Student: How does a helical minibinder cover a site that mixes greasy side chains, charged groups and exposed backbone? The target is a helix-turn-helix transcriptional regulator from Escherichia coli.

Target sequence: TRFPHLVSGFFVGGNMEPKLLRVDQVLELLNISRSKLYKLLNTEPVFPRPIKLGGMLYFIPEEIDEFINLQRRVKR

Starting binder: SEEEEEAEIIEIVIRNAIRILRRLRRLLQELVRAGEISDEDARSIRRYIRREARRFLRLARRYGRSEEILEQLRALIQ

Tutor: It has to bury nonpolar surface without stranding polar groups. All structures and outcomes here are computed, so better and worse describe predictions, not measured affinities. Each mutant is compared with the reference, the best design so far.

Student: In the binder's second helix, Y48 lies against target R49, P50, I51 and I60, and hydrogen-bonds to E63 and the R49 backbone. What does Y48L do?

Tutor: It is predicted to bind far worse. No reliable pose emerges, but leucine presumably lacks the reach and hydroxyl that this partly polar spot needs.

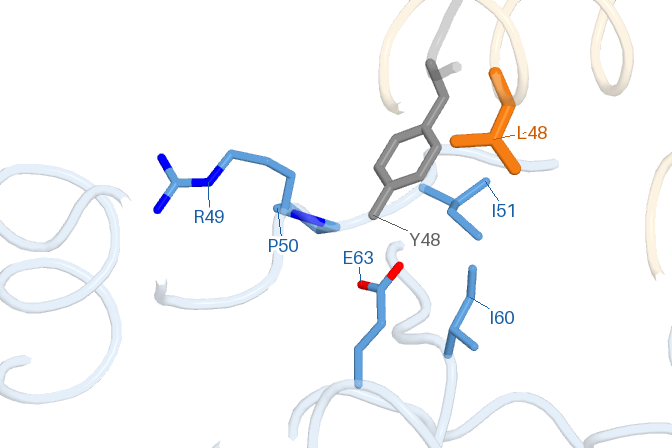
Y48L beside target R49, P50, I51, I60 and E63, with the old side chain gray, the new orange and target residues blue. Dashes in these pictures mark polar contacts in a single prediction; the text goes by what most predictions agree on, which may be fewer bonds.

Student: And V13M+L27H+E36L+R51M? V13 touches target V46 and L70, R51 bonds to the target's P50 backbone, and the others have no steady partner.

Tutor: That mutant scores below the reference. M13 keeps its partners, but M51 loses the backbone bond and binder I9 leaves target L70. Those losses may matter, though no single change can be blamed.

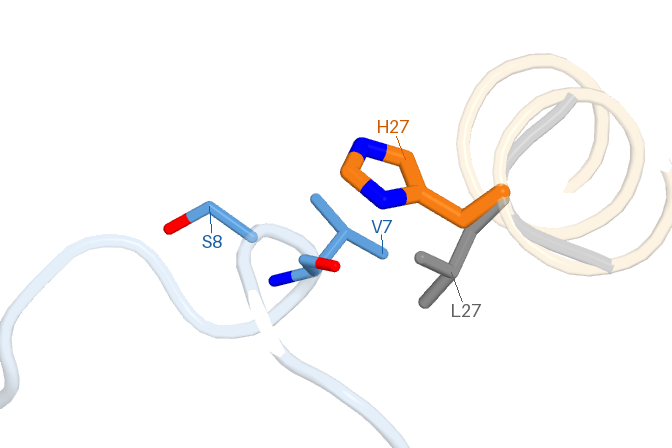
L27H near target V7 and S8, with the old binder laid onto the new pose.

Student: A17, in the first helix, has no lasting target contact. What about A17Q?

Tutor: Predicted binding is stronger, and this becomes the reference. Q17 hydrogen-bonds to target E63, while binder N16 gains packing against target E66. The longer amide probably reaches an acid that alanine cannot.

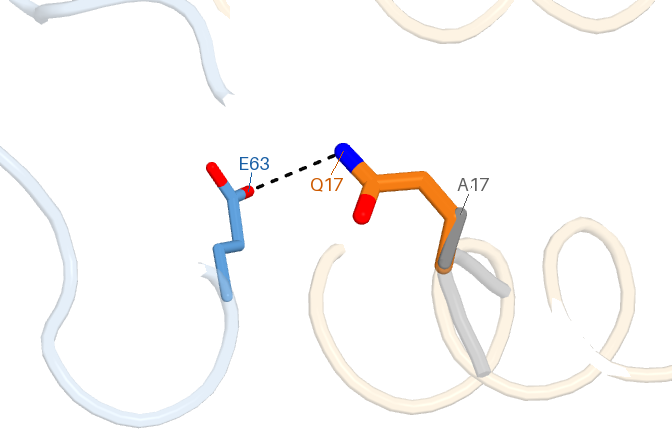
A17Q beside target E63.

Student: L24, further along that helix, only grazes target I60. How does L24H fare?

Tutor: The predicted effect is strongly negative. H24 rests against I60, yet binder D41 and S44 lose their bonds to the target backbone at G54 and K52. Fitting in a polar ring may shift the second helix.

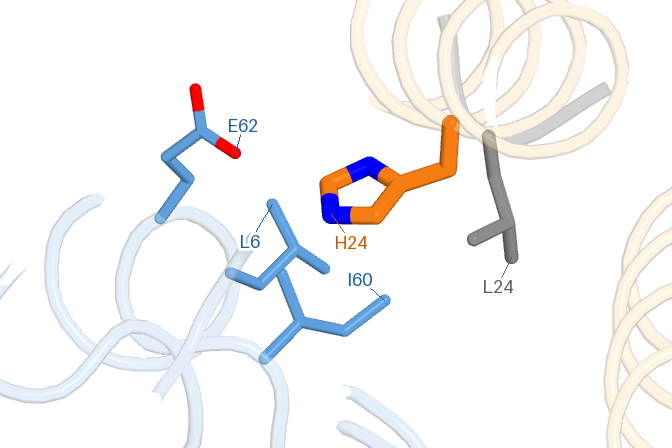
L24H with target L6, I60 and E62.

Student: R55, in the second helix, bonds to the target's P45 backbone and leans on R49, a like charge. What follows from R55E?

Tutor: Predicted binding is much weaker. E55 holds no steady contact despite its complementary charge, probably because glutamate is shorter and cannot donate a hydrogen bond to a backbone carbonyl.

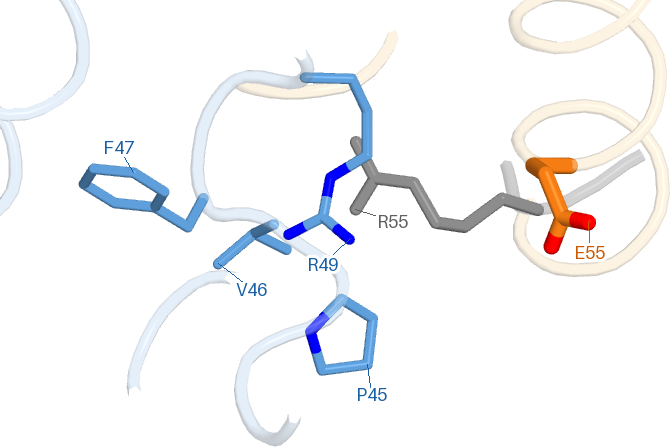
R55E with target P45, V46, F47 and R49.

Student: On the same helix, S44 bonds to the target's K52 backbone. And S44D?

Tutor: It scores about level, so serine stays. D44 merely brushes target K52, L53 and G54, and binder I20 and D41 lose contacts. The contacts don't explain why this costs so little.

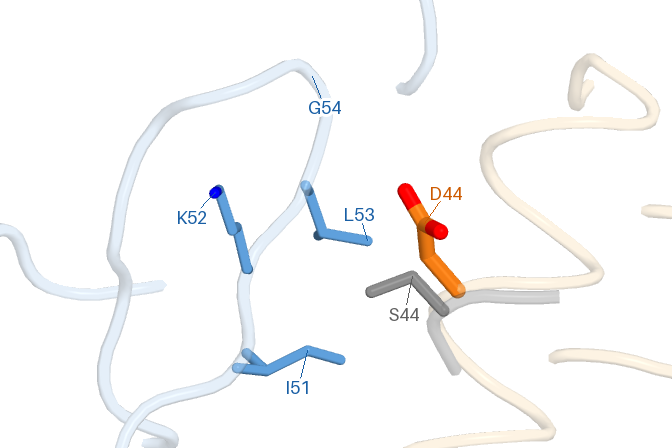
S44D with target I51, K52, L53 and G54.

Student: What about E11N+I14A+N16A+I45V? E11 and I14 have no steady partners, N16 bonds to and lies against target E66, and I45 touches target L53.

Tutor: Together they are predicted to boost binding, and all four enter the reference. A16 still touches E66, and V45 meets target I51. Binder Q17 and L59 gain packing against target E63 and P45, while I20 leaves target I60. Smaller side chains may let the helices settle differently, but no change earns individual credit.

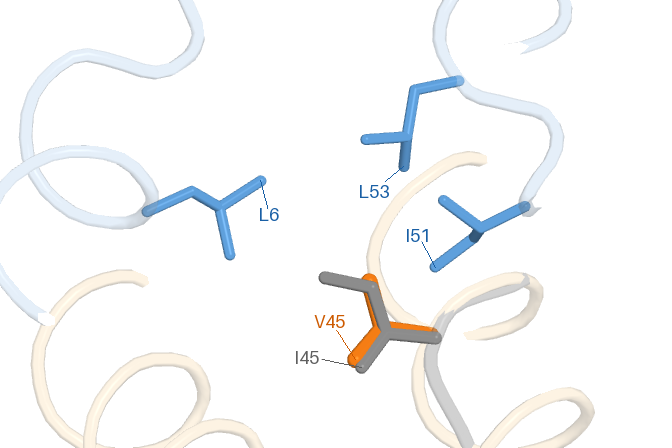
I45V with target L6, I51 and L53.

Student: Q17 now engages target E63, I20 touches E62 and E63, D41 meets F3, L53 and the G54 backbone, and L59 touches P45. What does Q17Y+I20V+D41V+L59A do?

Tutor: It scores far below the reference, with no dependable pose to inspect. Replacing two hydrogen-bonding residues while trimming two nonpolar ones may remove too much support.

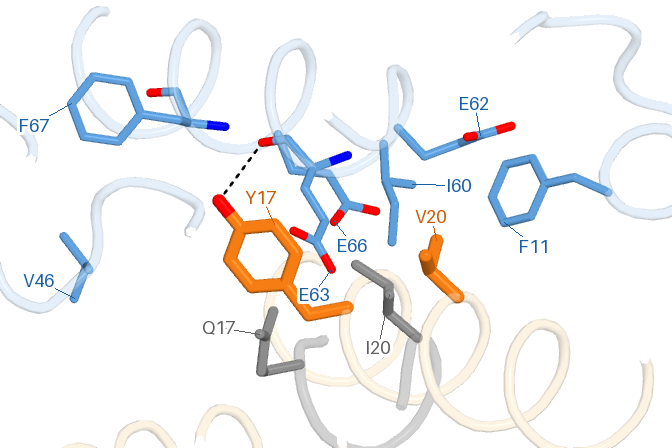
I20V+Q17Y with target F11, V46, I60, E62, E63, E66 and F67.

Student: F56, in the second helix, lacks a steady target contact. And F56Y?

Tutor: Predicted binding is essentially unchanged, and the reference stands. Y56 skims target V46, and binder I9 loses target V74. The hydroxyl apparently finds nothing useful.

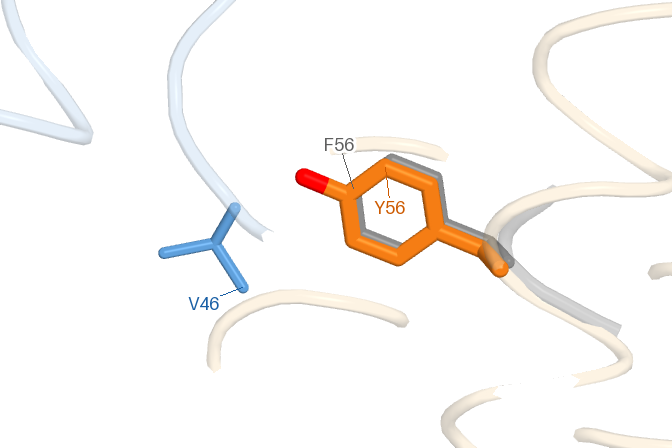
F56Y beside target V46.

Student: How about R65Q, at a binder loop position with no stable target partner?

Tutor: The predicted effect is neutral, so it isn't kept. Glutamine finds no partner either, probably being too far from the target.

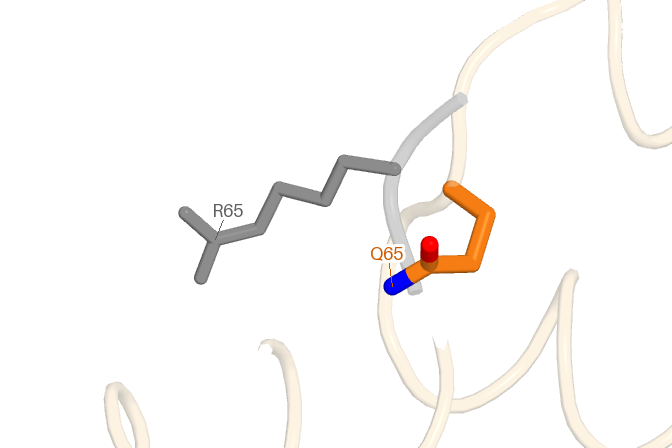
R65Q, with the old binder laid onto the new pose and no target residue close enough to draw.

Student: S44 still bonds to the target's K52 backbone. What does S44D do in the current reference?

Tutor: Again it scores about the same and is left out. D44 rests against K52 without that bond, while binder I12 and D41 lose packing against target R73 and L53. The serine's bond seems dispensable in both backgrounds.

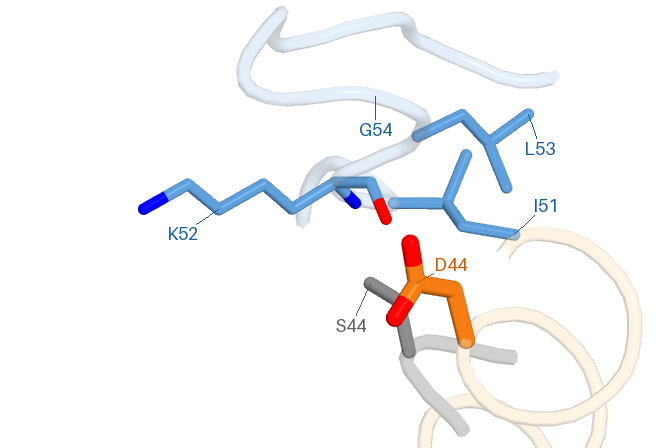
S44D with target I51, K52, L53 and G54.

Student: L27, in the first helix, now touches target L6. What about L27I?

Tutor: It is predicted to bind about equally, and leucine stays. I27 meets target F10 instead, and binder I12 leaves target R73. One greasy contact plausibly replaces another.

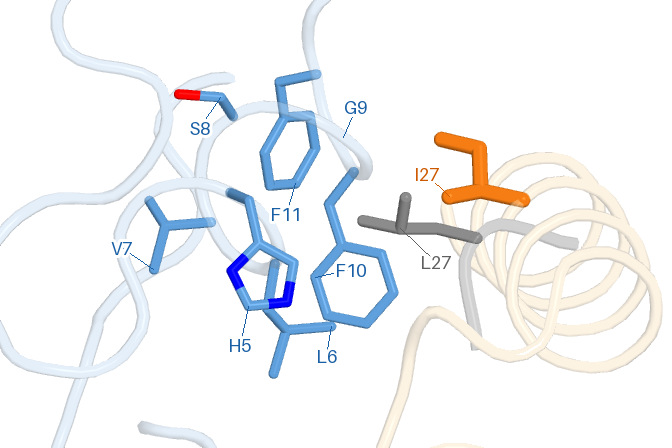
L27I beside target residues H5 through F11.

Student: Nearby, R23 bonds to the target's G9 backbone and forms a salt bridge with E62. And R23K?

Tutor: Predicted binding holds steady, so arginine remains. Lysine keeps the bridge and trades the backbone bond for contact with target F10. Preserving the positive charge may be enough.

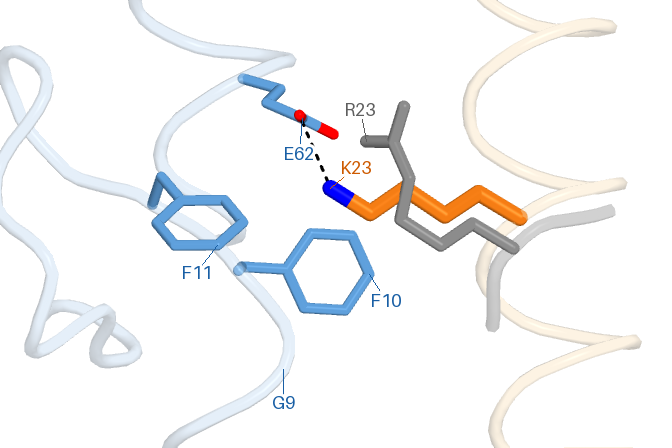
R23K with target G9, F10, F11 and E62.

Student: What of R23K+E36A+D41N+Y48R? Besides R23's contacts, E36 touches target H5, D41 meets F3, L53 and G54, and Y48 bonds to R49 and E63 while covering P50, I51 and I60.

Tutor: This is predicted to diminish binding sharply. K23 behaves as before, A36 loses target H5, and N41 loses F3. R48 keeps the backbone bond and I51 and forms a salt bridge with E63, but gives up P50 and I60. A need for the aromatic ring would fit Y48L too, although the accompanying changes leave that uncertain.

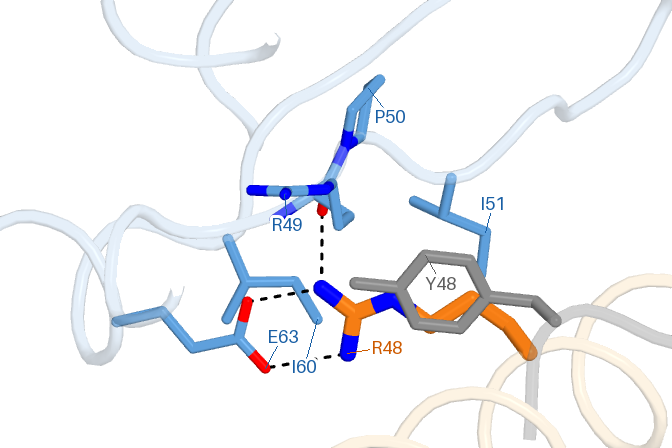
Y48R with target R49, P50, I51, I60 and E63.

Student: And R19H+E36Q+D41M+V45L? R19 pairs with target E66, V45 touches I51, and E36 and D41 have the partners just described.

Tutor: That mutant is predicted to bind worse. H19 and Q36 lose their partners, L45 hardly reaches target I51, and M41 lies against F11 and L53. The bonds to the target's G54 and K52 backbone also vanish. Lost polar contacts and looser packing could both contribute.

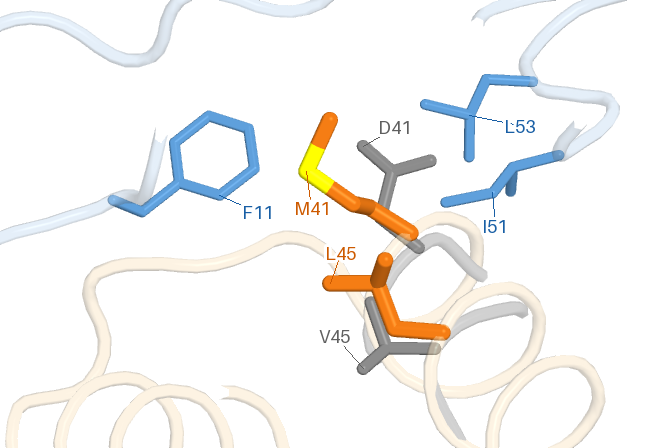
D41M+V45L with target F11, I51 and L53, the old binder laid onto the new pose.

Student: E52, in the second helix, sits near target E63, another acid. What does E52L do?

Tutor: Predicted binding is far weaker, and no trustworthy pose results. The contacts don't explain this, since removing a repulsion would ordinarily help. Perhaps glutamate suits the nearby target R49, which it touches in the starting design.

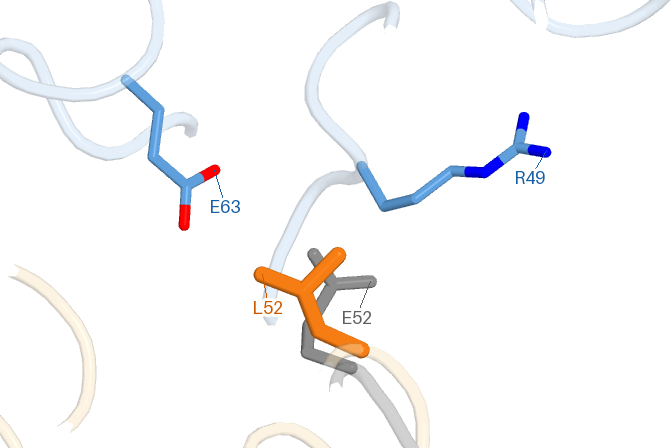
E52L with target R49 and E63, the mutant laid onto the earlier design's pose.

Student: V32, in the first helix, has no regular target partner. How does V32I fare?

Tutor: It scores on a par with the reference and isn't adopted. I32 also lacks a partner, so the extra carbon probably matters little, though binder D41 loses target F3.

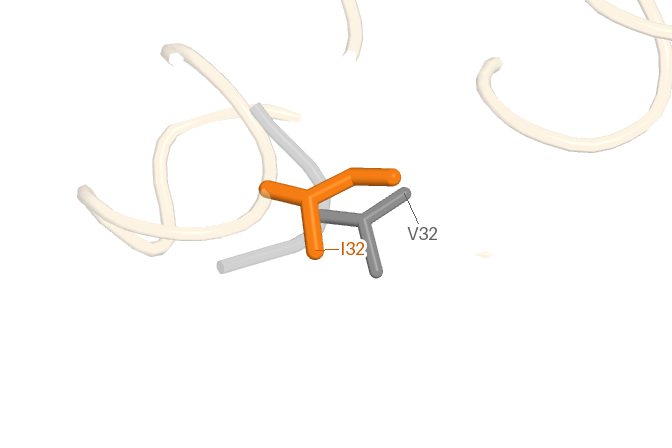
V32I, with no target residue close enough to draw.

Student: Which design comes out best overall?

Tutor: The one carrying A17Q and E11N+I14A+N16A+I45V. It is predicted to bind far better than the start, with a confidently modelled interface.

Final binder: SEEEEEAEIINIVARAQIRILRRLRRLLQELVRAGEISDEDARSVRRYIRREARRFLRLARRYGRSEEILEQLRALIQ

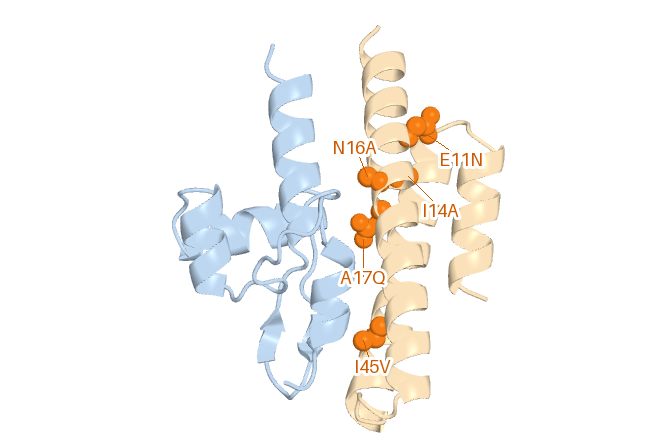
The final complex, with the target pale blue, the binder pale orange and side chains that differ from the start as orange spheres.

Student: So what does this target want from a binder?

Tutor: Along the first helix, the predictions favor nonpolar I9 and V13 against the target's V46, L70 and V74 patch. Toward the target's acids, they favor a hydrogen-bonding Q17 for E63, with positive side chains at 19 and 23 for E66 and E62. At binder position 27, leucine or isoleucine serves.

On the second helix, they favor Y48, which combines ring packing with hydrogen bonds, and R55 and D41, which reach the target backbone. Smaller residues at 14, 16 and 45 are supported only as a group, together with N11. They argue against leucine at 48 or 52, histidine at 24 and glutamate at 55, so an apparent charge clash is not reason enough to replace a residue.